# Mutating a nanobody against an Alicyclobacillus YraN family protein

Target, a YraN family protein from Alicyclobacillus: MFIRLDNRRQTGRWGEQFAVEYLTRSLGWAVLEQNWRAPIGEIDIIAESRGELVLVEVRTRRSPGFGTAVDSVGIRKQRRLYLLARWLVSTPAYARFRDSVRIDVIGLQYDGGRFTRIEHIRSVGIDAM

Starting nanobody, numbered sequentially along the chain: EVQLVESGGGLVQTGGSLRLSCTASGSLSSFRSLGWYRQVPGTQYELVAGITSSGRITYEDSVKGRFTISRDNAKNTLYLQMNSLKPEDTGMYYCAGLIRRNGDISWGQGTQVTVSS

This is the structural model for those sequences.
């Protein structure tokens, strides 16, 4: 097992790369940045679609599970993503989007050495706090 | 409105050290989270180090082990101790905080750090 790495971490990095290819090649979106960080956490992918800033959360599963990968984005995670969006649009590069931000979730199933399923949920809800 | 003011930047040789200070006009407890960002002109802001109200600390990978974020609540001051400085650490360093009361982000004006080879 000398080549075995943390499979969850490795799968997550491959999932983000796959999501970027999907967003750019299949949807034609501009991917502006990956892995943007604030004191409270990280935004996986920052993209732009039709003048709207889209924060993309990527969720990858390695085993058959109950429900889909996107079903696991709960209220705590949604609130954290909202706060990350506020951090992001407070910077000069993204300030123009302060009223045009949304959150998408991409769920991926990883099985047999490849991604077998992709789900893209657009504009998941954000409760203002 | 709580304001943040940075100080402690300057010119230093590779391998040197600097300590940045960020003094708040009010209590640091007014912030849900605080952090240091840096920017090289023409690039985007990069988180260098962050600290939450619960004390969780985050560092950018290239500064881990060299930089230390800390705070002194009695002095309402956030610090960034920067050791083993490299030319790629050159940039404008900003202190920022998420204000607990209204969720706004307060930014300082920045302090320049220049690391010569």
């Amino acid at each position: 097992m000398f080549i075995r790495l943390d499979n969850r971490r490795q799968t997550g990095r491959w999932g983000e790369q796959f999501a970027v290819e999907y967003l750019t090649r299949s949807l034609g979106w501009a991917v502006l940045e990956q892995n943007w960080r604030a004191p409270i956490g990280e935004i996986d992918i920052i993209a732009e679609s039709r003048g709207e800033l889209v924060l993309v959360e990527v969720r990858t599963r390695r085993s058959p599970g109950f429900g889909t990968a996107v079903d696991s984005v709960g209220i705590r995670k949604q609130r954290r993503l909202y706060l990350l969006a506020r951090w992001l649009v407070s910077t000069p590069a993204y300030a123009r989007f302060r009223d045009s931000v949304r959150i998408d979730v991409i769920g991926l199933q990883y099985d047999g050495g490849r991604f077998t399923r992709i789900e893209h949920i657009r504009s998941v809800g954000i409760d203002a706090m | 409105e709580v304001q943040l003011v940075e100080s402690g930047g300057g010119l230093v040789q590779t391998g040197g050290s600097l300590r940045l200070s960020c003094t708040a006009s009010g209590s640091l407890s007014s912030f849900r989270s605080l952090g240091w960002y840096r920017q090289v002109p023409g690039t985007q802001y990069e988180l260098v180090a962050g600290i939450t109200s619960s004390g969780r600390i985050t560092y950018e990978d290239s500064v881990k082990g060299r930089f230390t974020i800390s705070r002194d609540n009695a002095k309402n001051t956030l610090y960034l101790q920067m050791n083993s400085l490299k030319p790629e650490d050159t940039g404008m360093y900003y202190c920022a905080g998420l204000i607990r009361r209204n969720g706004d982000i307060s930014w300082g004006q920045g302090t320049q750090v220049t690391v010569s080879s």

All structures and changes in binding here were computed, not measured.

## 1. A96P

The starting nanobody was the first template, meaning the best design so far. Its CDR3 residue A96 rested against target W87. The predicted verdict on A96P was reduced binding, so the template stayed.

Proline still met W87, but binder S33 lost its contact with target P39. Proline lacks a backbone NH and may have distorted the strand leading into CDR3.

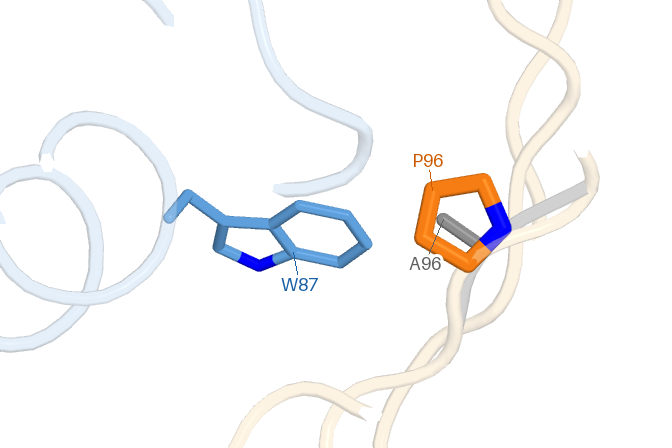
A96P beside target W87, with the old side chain gray, the new one orange and target residues blue. Dashes in these pictures mark polar contacts in a single prediction; the discussion ignores those that don't recur across predictions.

## 2. R32K

R32, in CDR1, lay against target L83. The complex with the R32K mutant was predicted to be tighter, and it became the template.

Lysine kept the positive charge but only grazed L83, so the contacts did not explain the gain.

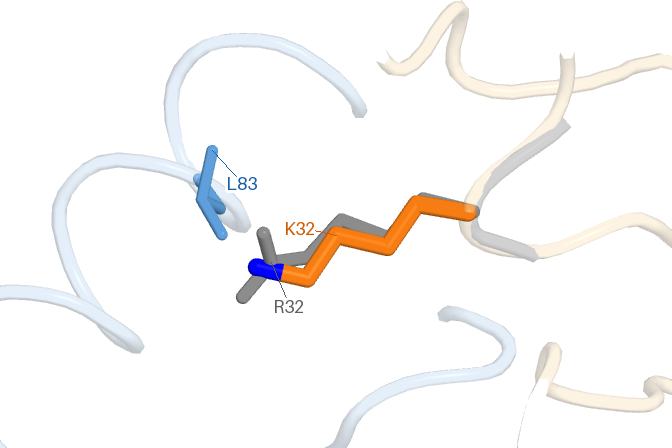
R32K with target L83.

## 3. I105V

I105, in CDR3, packed against the target's helical residues W87 and S90. With I105V in the binder, predicted affinity rose, and the mutation was carried forward.

Valine kept both contacts, while binder K32 settled onto target L83 and binder S33 gained a hydrogen bond to target W87. Removing a methyl group may have let the nanobody seat more snugly on the helix.

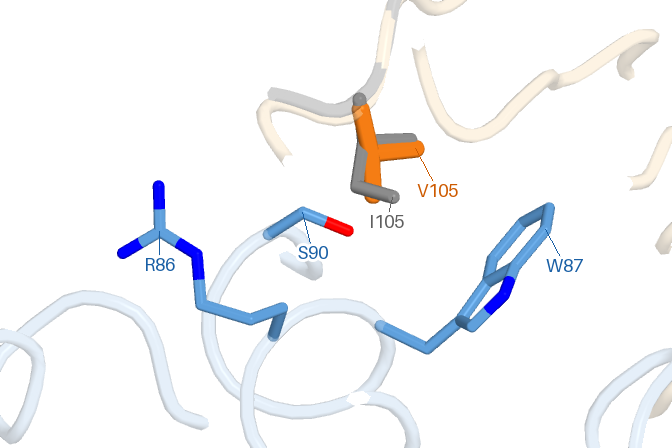
I105V with target R86, W87 and S90.

## 4. T58S

T58, in CDR2, only brushed target R37 and P39. The computed binding call for T58S was essentially no change, and the template kept threonine.

Serine made the same faint contacts, suggesting that the threonine methyl contributed little.

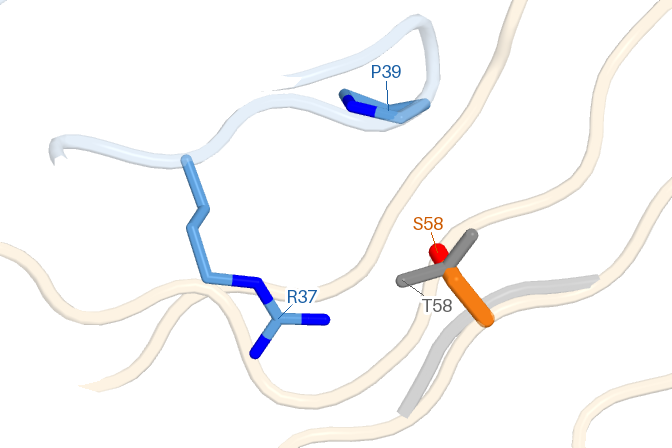
T58S with target R37 and P39.

## 5. G35S, G50Y and I51V

G35 in CDR1 and G50 and I51 in CDR2 all lightly touched target P39, and G35 also grazed target W87. For the triple mutant, predicted binding deteriorated sharply, and it was dropped.

No reliable binding pose emerged. Replacing the glycines may have crowded P39, although no single mutation could be blamed.

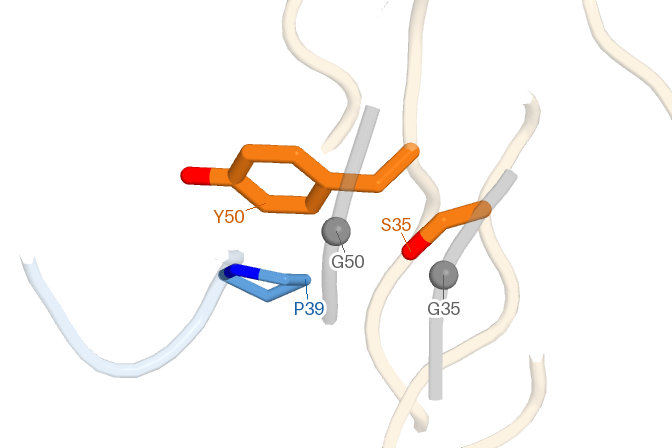
G35S and G50Y with target P39.

## 6. G35F

This mutant changed only G35, the glycine bordering target P39 and W87. When modeled, G35F appeared to impair binding severely, so glycine stayed.

The complex could not be placed with confidence. The glycine probably left space that the target's rings needed, and a phenyl group would have intruded on it.

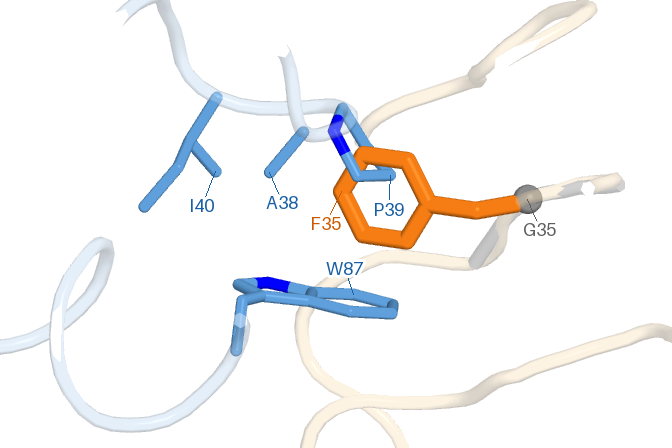
G35F laid onto the template's pose, with target A38, P39, I40 and W87.

## 7. T58S, A96G and G103L

Binder T58 skimmed target R37 and P39, A96 rested on target W87, and G103 in CDR3 made a backbone hydrogen bond to target R86. The predicted verdict on the combination was improved binding, and all three mutations entered the template.

L103 kept the backbone bond and added packing against target L83, while S58 remained peripheral and G96 only grazed W87. Binder W107 shifted its packing from target T91 to W87, binder Y45 picked up T91, and binder K32 eased off L83. The new leucine-to-leucine contact was a plausible source of the gain, but neither G103L nor A96G was tested alone.

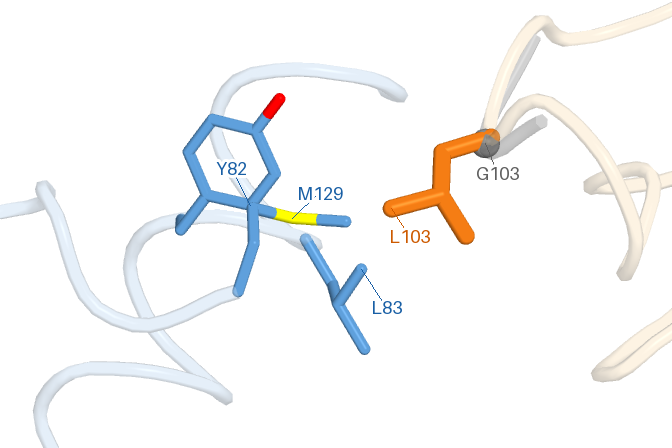
G103L with target Y82, L83 and M129.

## 8. S33L

S33, in CDR1, sat against target P39 and hydrogen-bonded to target W87. The S33L complex was predicted to be far weaker than the template's and was set aside.

The model gave no trustworthy pose. Leucine removed the hydroxyl and added bulk in what was probably a tight spot.

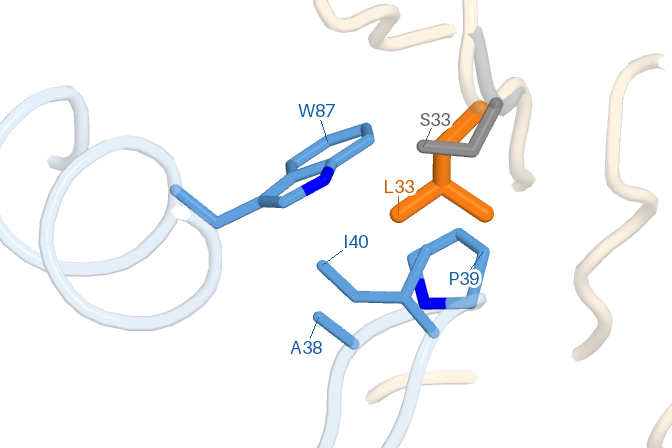
S33L laid onto the template's pose, with target A38, P39, I40 and W87.

## 9. G35D, Y59N and L103P

Binder G35 bordered target P39 and W87, and Y59 in CDR2 bonded through its backbone to target R37. Binder L103 engaged target L83 and R86. With these three mutations in, predicted affinity fell steeply, and none was kept.

The nanobody docked differently: D35 formed a salt bridge with target R114, P103 lay against target Q10, R13 and W14, and N59 had no lasting partner. A charge at the cramped position 35, or proline at a backbone-bonding position, could have undermined the original pose.

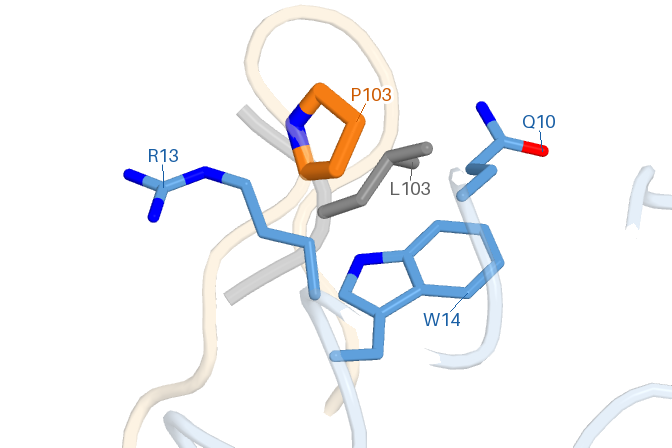
L103P with target Q10, R13 and W14, the old binder laid onto the new pose.

## 10. K32R

Binder K32 now made only glancing contact with target L83. The computed call for reverting it to arginine was roughly no change, so lysine remained.

R32 came close to target R79, a like charge. That might have explained the earlier preference for lysine, but it carried no clear cost in this template.

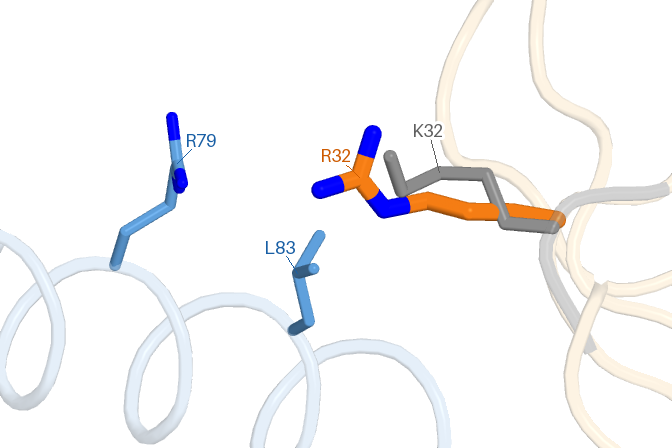
K32R with target R79 and L83.

## 11. G96Q

Binder G96 lay just within reach of target W87. For the G96Q mutant, binding was predicted to deteriorate badly, and the template was unchanged.

No dependable pose was found. Alanine and glycine had both been accommodated whereas proline and glutamine fared worse, suggesting little room beside the tryptophan.

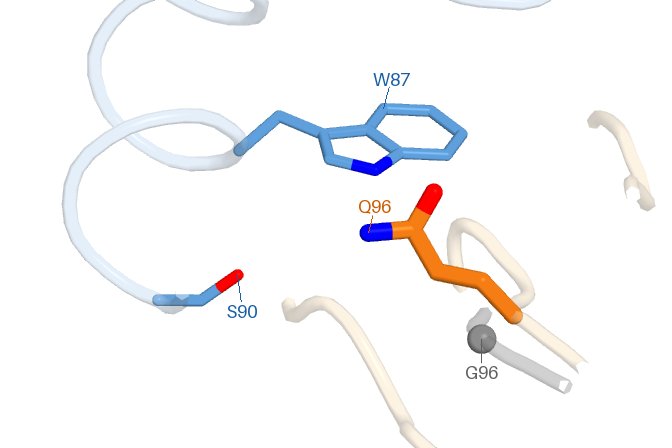
G96Q with target W87 and S90.

## 12. D104E

D104, in CDR3, formed a salt bridge with target R86. In the model, D104E appeared to leave binding about the same, and it was not adopted.

Glutamate kept that bridge and also reached target R98. The extra pairing may have been offset by the cost of ordering a longer side chain.

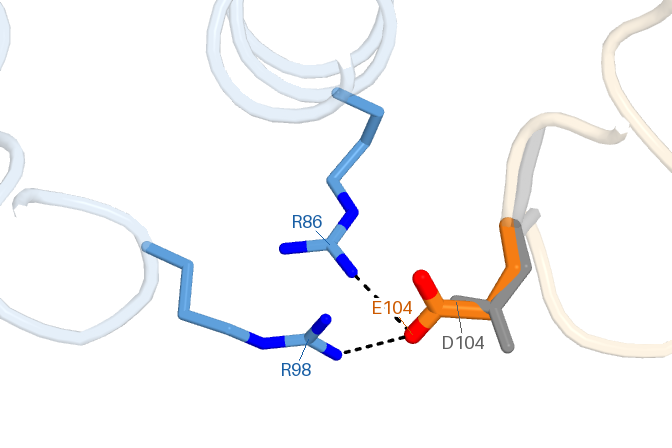
D104E with target R86 and R98.

## 13. S33M

This mutation replaced binder S33, which touched target P39 and hydrogen-bonded to target W87. The predicted verdict on S33M was greatly reduced binding, so serine stayed.

Methionine packed against target P39, I40, L83 and W87 but lost the hydrogen bond. Binder K32 regained L83 and binder Y37 bonded to W87, yet Y37 lost target W36 and binder Y45 lost target T91. As with leucine, bulk here probably disturbed the overall fit, however many neighbors it reached.

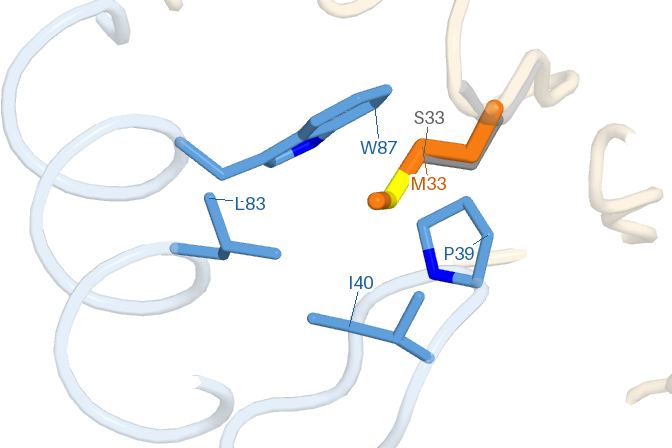
S33M with target P39, I40, L83 and W87.

## 14. R56L, L98I and V105N

R56, in CDR2, had no persistent target contact. In CDR3, L98 packed against target L83 and W87, and V105 against W87 and S90. The mutant complex was predicted to be much weaker than the template's and was discarded.

Its pose was unresolved. Polar asparagine and the differently branched isoleucine may both have spoiled the hydrophobic cover over W87, though their effects were not separated.

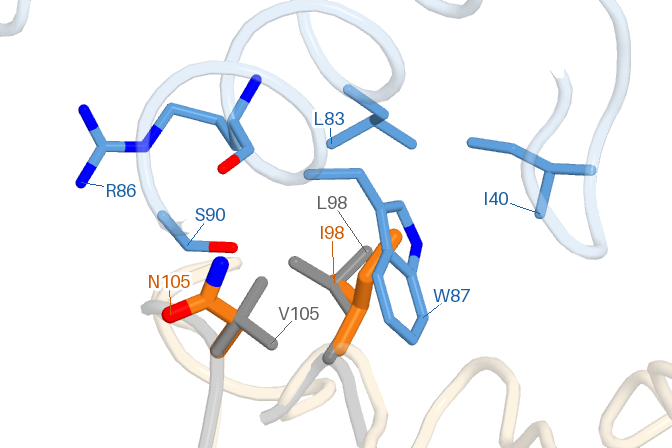
V105N and L98I laid onto the template's pose, with target I40, L83, R86, W87 and S90.

## 15. I51T

Binder I51 made only marginal contact with target P39. With I51T in place, predicted affinity held about level, and the template kept isoleucine.

Threonine was equally marginal, so this side chain probably mattered little to the interface. Binder D104 gained a salt bridge to target R98, again without evident benefit.

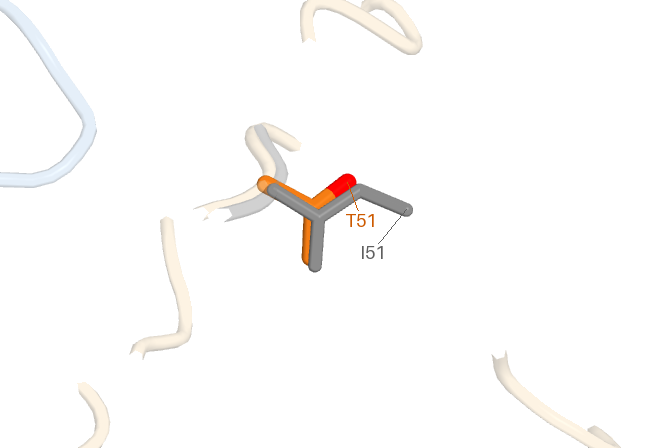
I51T, with no target residue close enough to be drawn.

## 16. D104G

Binder D104 paired with target R86 through its carboxylate. The computed binding call for D104G was a loss, so aspartate was retained.

Glycine scarcely touched R86. Since glutamate had been tolerated, the missing negative charge was the likely cause, perhaps along with a floppier loop.

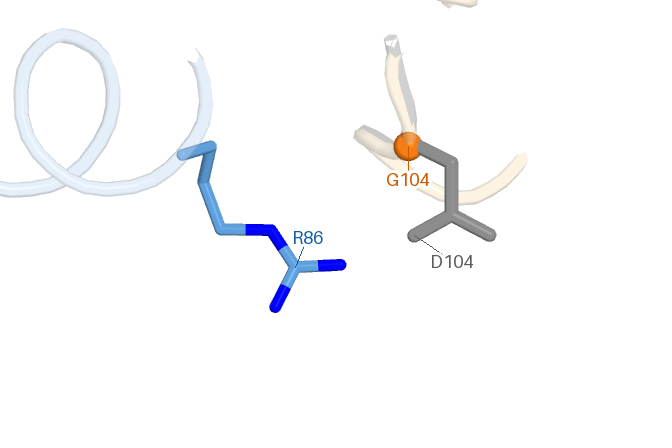
D104G with target R86.

## 17. I57L, S58E and D104G

In CDR2, I57 had no stable target contact and S58 skimmed target R37 and P39, while binder D104 bridged to target R86. For this mutant, predicted binding deteriorated drastically, and the template stood.

No convincing pose was obtained. D104G alone had cost less, so the CDR2 mutations probably added to the damage, in a way the contacts did not explain.

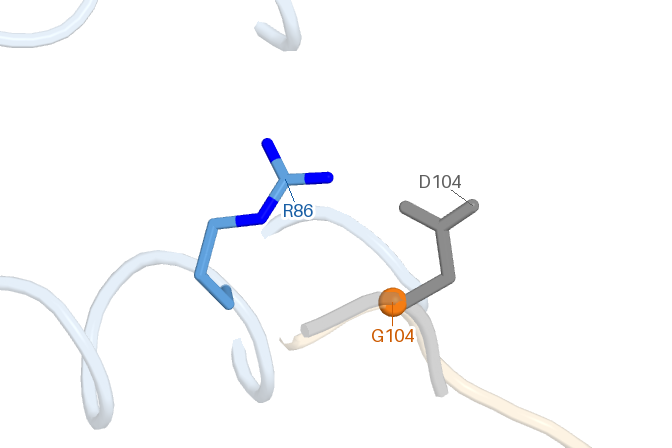
D104G laid onto the template's pose, with target R86.

## What this target wants from a binder

The best design was mutant 7, carrying R32K, T58S, A96G, G103L and I105V. It had a confidently modeled interface and was predicted to bind far better than the starting nanobody.

Final sequence: EVQLVESGGGLVQTGGSLRLSCTASGSLSSFKSLGWYRQVPGTQYELVAGITSSGRISYEDSVKGRFTISRDNAKNTLYLQMNSLKPEDTGMYYCGGLIRRNLDVSWGQGTQVTVSS

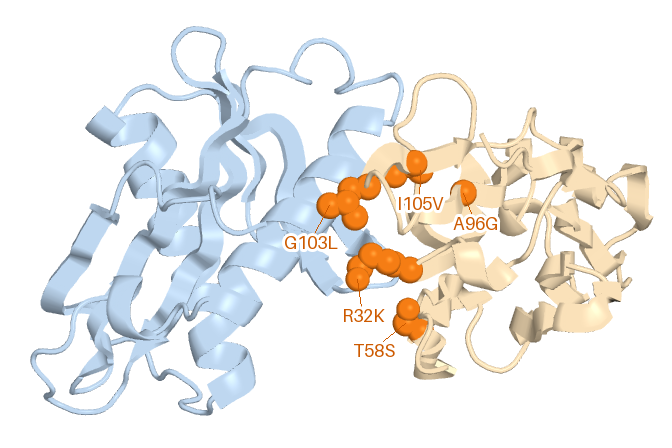
The whole final complex, with the target pale blue, the binder pale orange and the changed side chains as orange spheres.

The predictions favored hydrophobic cover over the target helix bearing L83 and W87, supplied by binder L98, L103 and V105 together with framework Y37 and W107. Polar contacts surrounded this patch: an acid at binder position 104 and the backbone of 103 met target R86, and binder W107 hydrogen-bonded to target S90.

Binder Y37, L47 and Y59 held the target's W36 to P39 stretch, and binder Y45 covered target T91 and P92. Of these, only Y59 was mutated, and never alone, so their importance was inferred from the structure.

Near target P39 and W87, the predictions favored small binder residues: serine at 33, glycine at 35, and glycine or alanine at 96. Conservative swaps at 51 and 58 mattered little. The changes to avoid were bulk at 33, 35 or 96, proline at 96 and loss of the acid at 104, and extra contacts alone did not guarantee better predicted binding.